# Binding a mixed aromatic and acidic surface on a STAS/SEC14 protein

A surface that mixes aromatic rings and prolines with glutamates poses a chemical problem: a binder must cover the nonpolar groups without stranding charged ones away from water. The target here, a STAS/SEC14 domain-containing protein from Hymenobacter, presented such a site, formed mostly by helices with an adjoining loop.

Target sequence: MNAFLPVSSATRLLHLPDAHGALLADFDFYPEHDLLHVSWHGHLTAEAVVRGAKAGMQLFANGTLPRRLLSNHQAVTGEWGEALPWLHYEWLPEASARGVRVLAHVLAHGTASQLINFPGGHEFVAAITHGLGARSFRHAESALQWLAQR

Starting minibinder, 94 residues: MSERSRRRREYLLRILAEGRALPQRGKIAALREFLQDNADEIRRRRGQKTLDRLFDDVDAAEASPDPHDPRTDANLDVVFGYLSFVVQHAPDDD

All structures and binding effects described here were computed, and none was measured. Each trial made one mutation in the working design, meaning the best binder up to that point, and was judged against it.

## The Tyr89 helix and the neighbouring loop

In the first trial, changing tyrosine 82 to leucine gave a design predicted to bind far more weakly. The binder's Tyr82, on helix 4, had rested against target Pro85, Tyr89 and Glu90 and hydrogen-bonded to the glutamate. With leucine, which has neither a flat ring nor a hydroxyl, the binder could not be placed reliably.

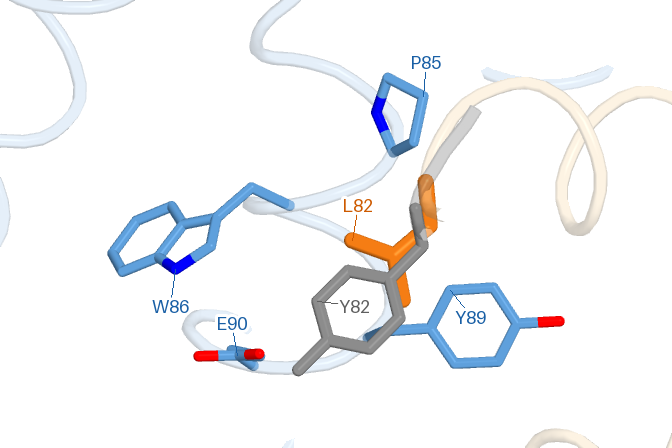
Binder tyrosine 82 (old side chain, gray) to leucine (new, orange), with target Pro85, Trp86, Tyr89 and Glu90 in blue. These views use one predicted model apiece and draw its polar contacts as dashes; the text follows the consensus of the predictions, so the two can differ.

Mutating aspartate 57 to glutamate was expected to make a weaker binder. From helix 3, binder Asp57 had lain against target Tyr89 and formed a hydrogen bond with it, whereas glutamate only grazed it. The binder shifted, gaining contacts with target Gly120 and Glu123 that apparently did not compensate. Since the charge was unchanged, the extra length was the likely problem.

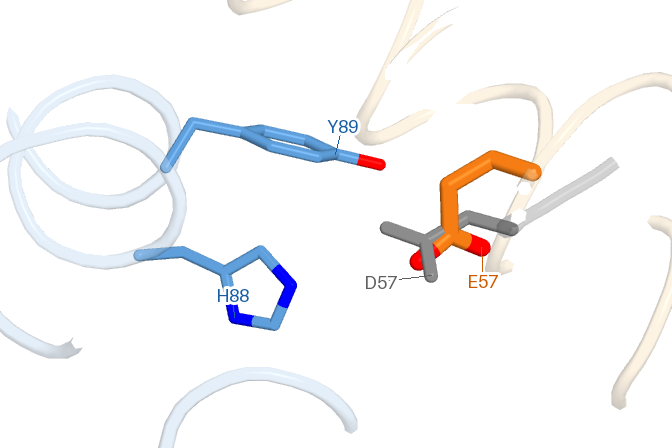
Aspartate 57 to glutamate, beside target His88 and Tyr89.

Changing alanine 74 to glycine left predicted binding about the same. This helix 4 position merely brushed the target, at Pro119 before the mutation and at Gly120 and Glu123 afterward. The working design retained alanine.

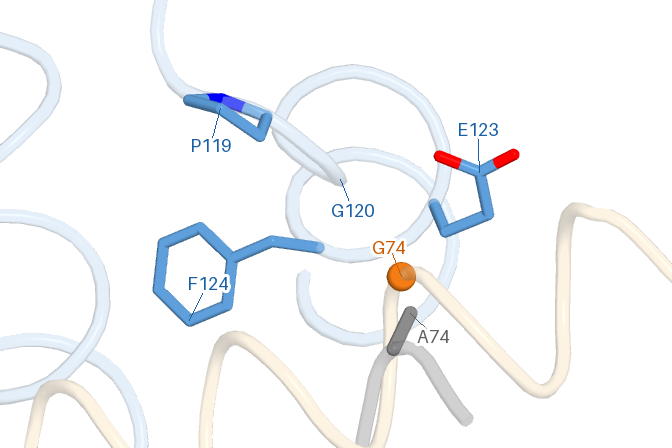
Alanine 74 to glycine, with target Pro119, Gly120, Glu123 and Phe124.

With the mutation of tyrosine 82 to arginine, the design was expected to be a much weaker binder. Arginine could in principle pair with target Glu90, but no dependable bound arrangement emerged. A flexible, charged chain was probably a poor replacement for a ring against target Pro85 and Tyr89.

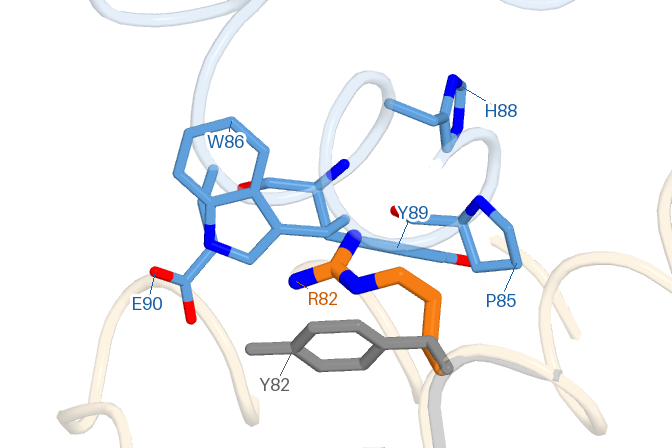
Tyrosine 82 to arginine, overlaid on the earlier design's pose, with target Pro85, Tyr89 and Glu90.

The variant taking valine 79 to methionine was predicted to bind about as tightly as the working design. On helix 4, the longer side chain turned a marginal contact with target Tyr89 into close packing, and the binder shifted, bringing its His89 against target Glu47. These additions brought no evident benefit, and valine stayed.

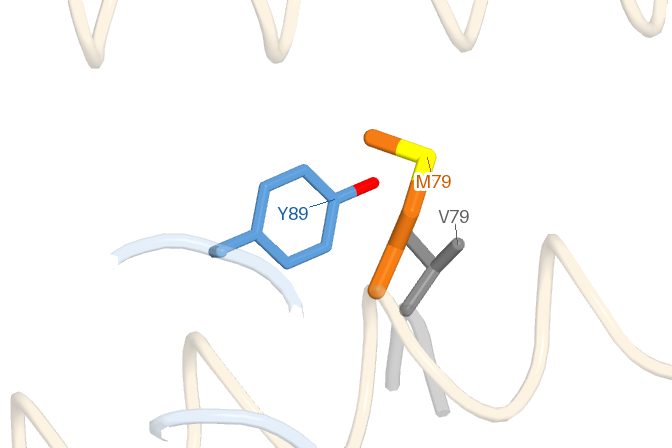
Valine 79 to methionine, beside target Tyr89.

Much weaker binding was predicted on changing aspartate 57 to leucine. Leucine is branched like aspartate but cannot supply its hydrogen bond to target Tyr89, and the binder's placement became uncertain. Together with the glutamate result, this suggested a need for a short, polar side chain.

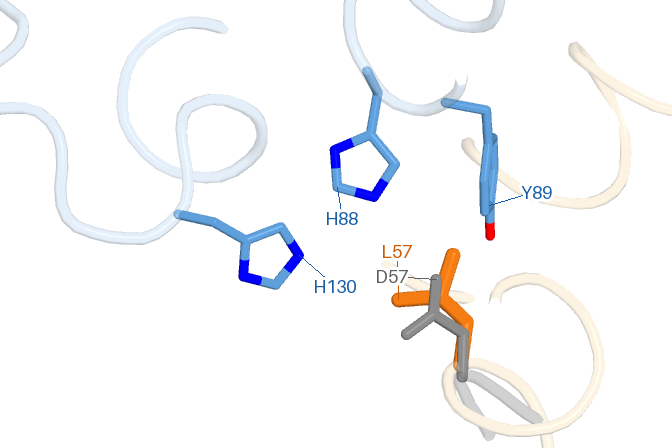
Aspartate 57 to leucine, overlaid on the earlier design's pose, with target His88, Tyr89 and His130.

## From Pro85 to Phe124

Mutating glycine 81 to leucine made no appreciable difference to expected binding. Glycine, on helix 4, had scarcely reached target Pro85. Leucine settled against both Pro85 and Phe118, while binder Ala74 met target Glu123. The contacts did not explain why this failed to help, and the mutation was set aside.

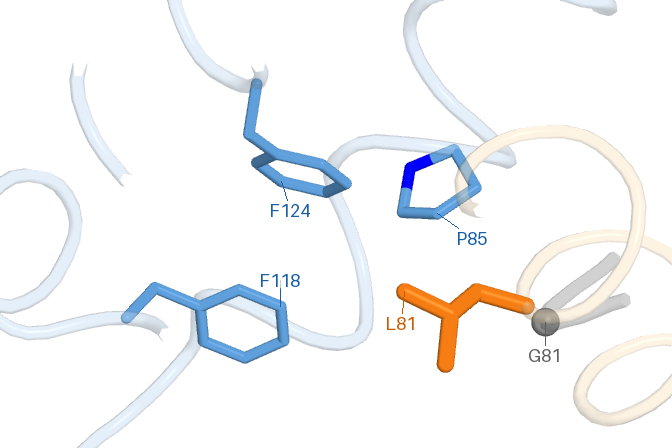
Glycine 81 to leucine, with target Pro85, Phe118 and Phe124.

The change of tyrosine 82 to isoleucine produced a design predicted to bind much more weakly. No convincing complex was obtained once the ring against target Pro85 and Tyr89 and the hydrogen bond to target Glu90 were removed. As with leucine, hydrophobicity alone seemed insufficient.

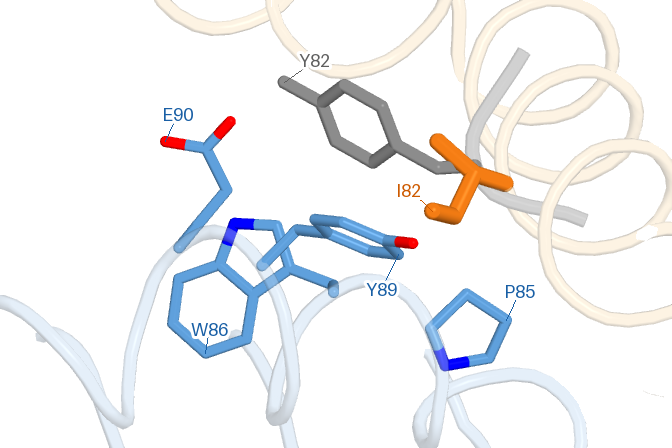
Tyrosine 82 to isoleucine, with target Pro85, Trp86, Tyr89 and Glu90.

Changing valine 78 to leucine was expected to give a stronger binder, and this variant became the working design. Valine, on helix 4, had touched target Pro85, His88, Tyr89 and Phe118. Leucine gave up Tyr89, kept the others and reached target Leu84 and Phe124. Its added length plausibly filled this largely nonpolar patch better.

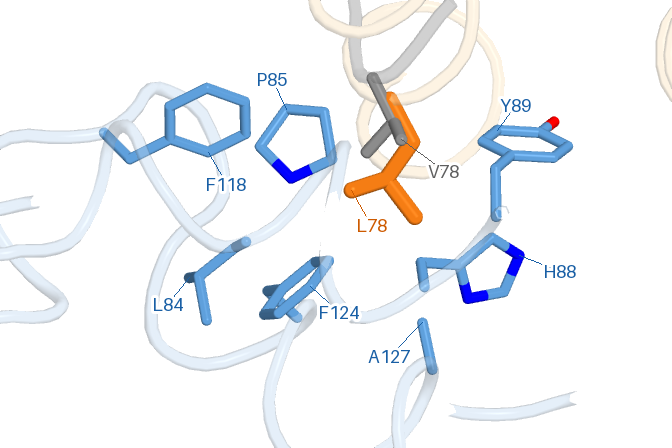
Valine 78 to leucine, among target Leu84, Pro85, His88, Phe118 and Phe124.

Tried with binder Leu78 in place, alanine 74 to glycine yielded a design predicted to bind far more tightly, and it was carried forward. Both alanine and glycine only skimmed target Gly120 and Glu123. The gains lay nearby: binder Asn75 met target Glu123, and binder Leu78 met target Gly120 and Glu123. Removing the methyl group may have let helix 4 sit closer, a benefit that seemed to depend on Leu78, since the same mutation had been neutral alongside Val78.

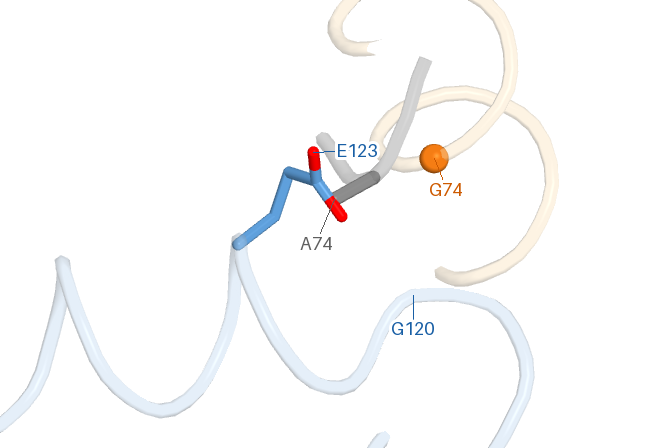
Alanine 74 to glycine, beside target Gly120 and Glu123.

## The stretch from His88 to Pro93

After mutation of arginine 53 to tyrosine, the design was expected to be a far weaker binder. From helix 3, arginine had hydrogen-bonded to target His88, including its backbone, and leaned on target Tyr89. Tyrosine lay against target Tyr89 and Pro93 but made no such bonds, and binder Arg46 ended up near the like-charged target Lys54. Both lost bonding and repulsion may have contributed.

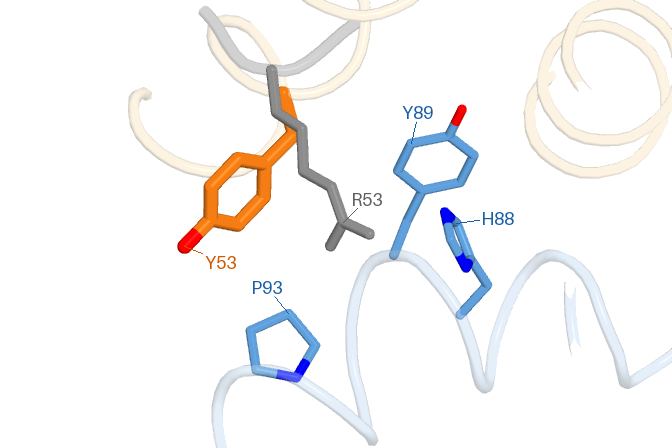
Arginine 53 to tyrosine, with target His88, Tyr89 and Pro93.

Changing arginine 46 to histidine led to tighter predicted binding, and the working design took on the mutation. At this helix 2 position, a salt bridge with target Glu90 became a hydrogen bond. Meanwhile binder Arg53 gained contact with target Pro93, and binder Phe85 with target Ala46. The shorter side chain perhaps allowed a better overall fit that outweighed the lost charge pair.

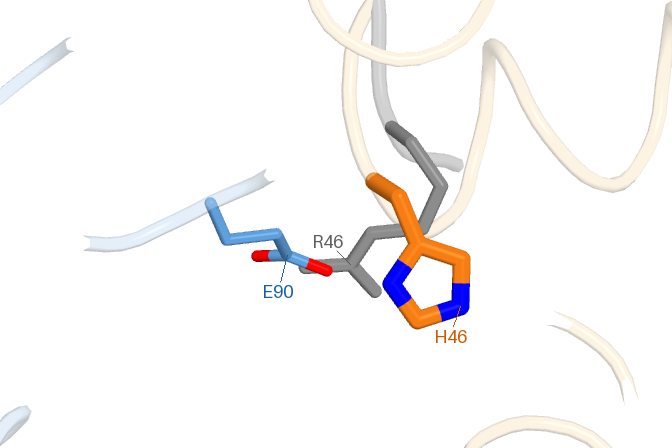
Arginine 46 to histidine, beside target Glu90.

## The surfaces around Glu123 and Trp86

The variant taking glycine 74 to asparagine was predicted to bind more weakly. Asparagine pressed against target Glu123 and hydrogen-bonded to it, where glycine had hardly made contact. However, binder Asp77 lost target Pro119, and binder Leu78 exchanged target Glu123 for Tyr89. With Leu78 present, a side chain here appeared to cost its neighbours more than it contributed.

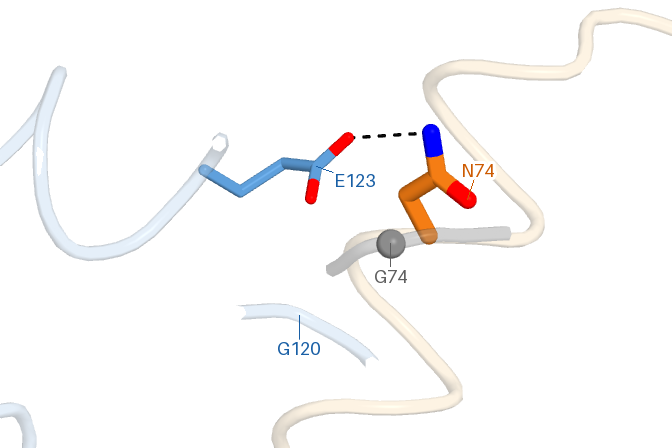
Glycine 74 to asparagine, with target Gly120 and Glu123.

Expected binding was essentially unchanged by mutating phenylalanine 85 to tyrosine, so phenylalanine stayed. On helix 4, binder Phe85 had contacted target Ala46, Val50, Glu82 and Trp86. Tyrosine kept Val50 and Trp86, suggesting that the shared ring did the useful work.

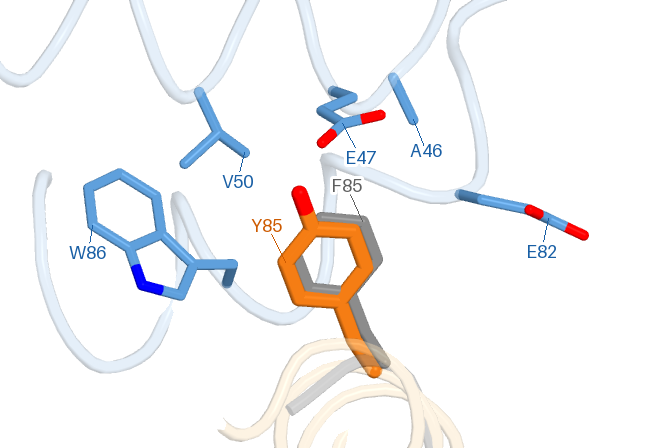
Phenylalanine 85 to tyrosine, among target Ala46, Glu47, Val50, Glu82 and Trp86.

Changing phenylalanine 85 to leucine was expected to produce a weaker binder. Of the ring's partners, leucine held only target Trp86. Binder His89 also lost its hydrogen bond and packing with target Glu47, and binder Arg53 lost its hydrogen bond to the backbone of target Tyr89. An aromatic ring here may therefore have steadied the wider interface.

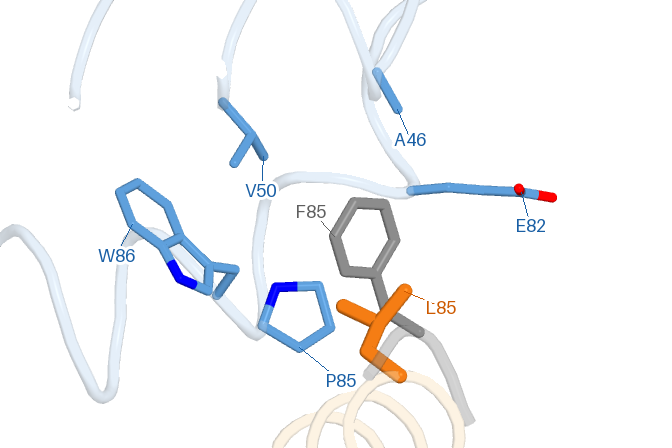
Phenylalanine 85 to leucine, with target Ala46, Val50, Glu82 and Trp86.

Mutating tyrosine 82 to threonine gave a design predicted to bind far more weakly. In the working design, tyrosine had spanned target Pro85, Trp86, Tyr89 and Glu90 while hydrogen-bonding to the glutamate. Threonine left the binder without a trustworthy placement. Although it carries a hydroxyl, it was probably too short to do either job.

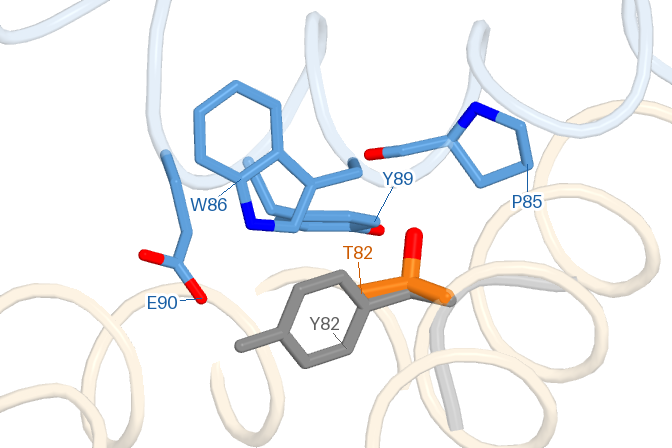
Tyrosine 82 to threonine, with target Pro85, Trp86, Tyr89 and Glu90.

## The interface as a whole

The best design combined valine 78 to leucine, alanine 74 to glycine and arginine 46 to histidine. It was predicted to bind far more tightly than the starting design, and its interface was modelled with confidence.

Final sequence: MSERSRRRREYLLRILAEGRALPQRGKIAALREFLQDNADEIRRRHGQKTLDRLFDDVDAAEASPDPHDPRTDGNLDLVFGYLSFVVQHAPDDD

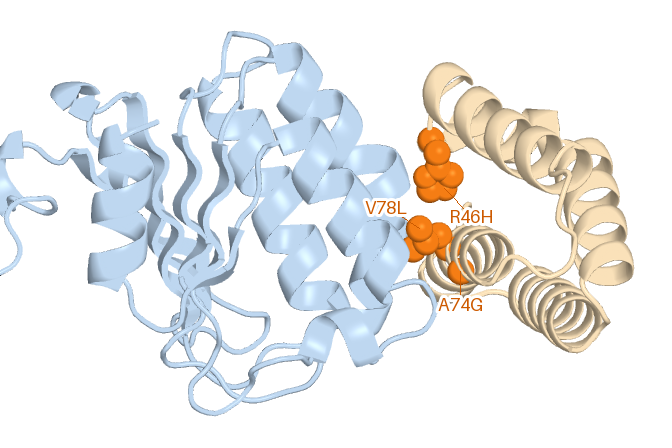
The final complex, with the target pale blue, the binder pale orange and the mutated binder positions 46, 74 and 78 as orange spheres.

The predictions favored a precise set of partners around target Tyr89 and Glu90. Binder position 82 called for tyrosine, offering both a ring and a hydrogen bond, although no other aromatic residue was tried there. The binder's short Asp57 and its backbone-bonding Arg53 were preferred over their replacements, and histidine suited position 46 better than arginine.

On either side of this centre, the predictions favored leucine at binder position 78, reaching target Phe124, together with glycine at 74, and an aromatic ring at binder position 85 against target Val50 and Trp86. They argued against replacing the binder's rings at 82 and 85 with nonaromatic chains, lengthening Asp57 or making it nonpolar, and putting tyrosine at 53. Extra nonpolar bulk at 79 or 81 brought no predicted gain, and a new hydrogen bond at 74 did not pay when neighbouring contacts were lost.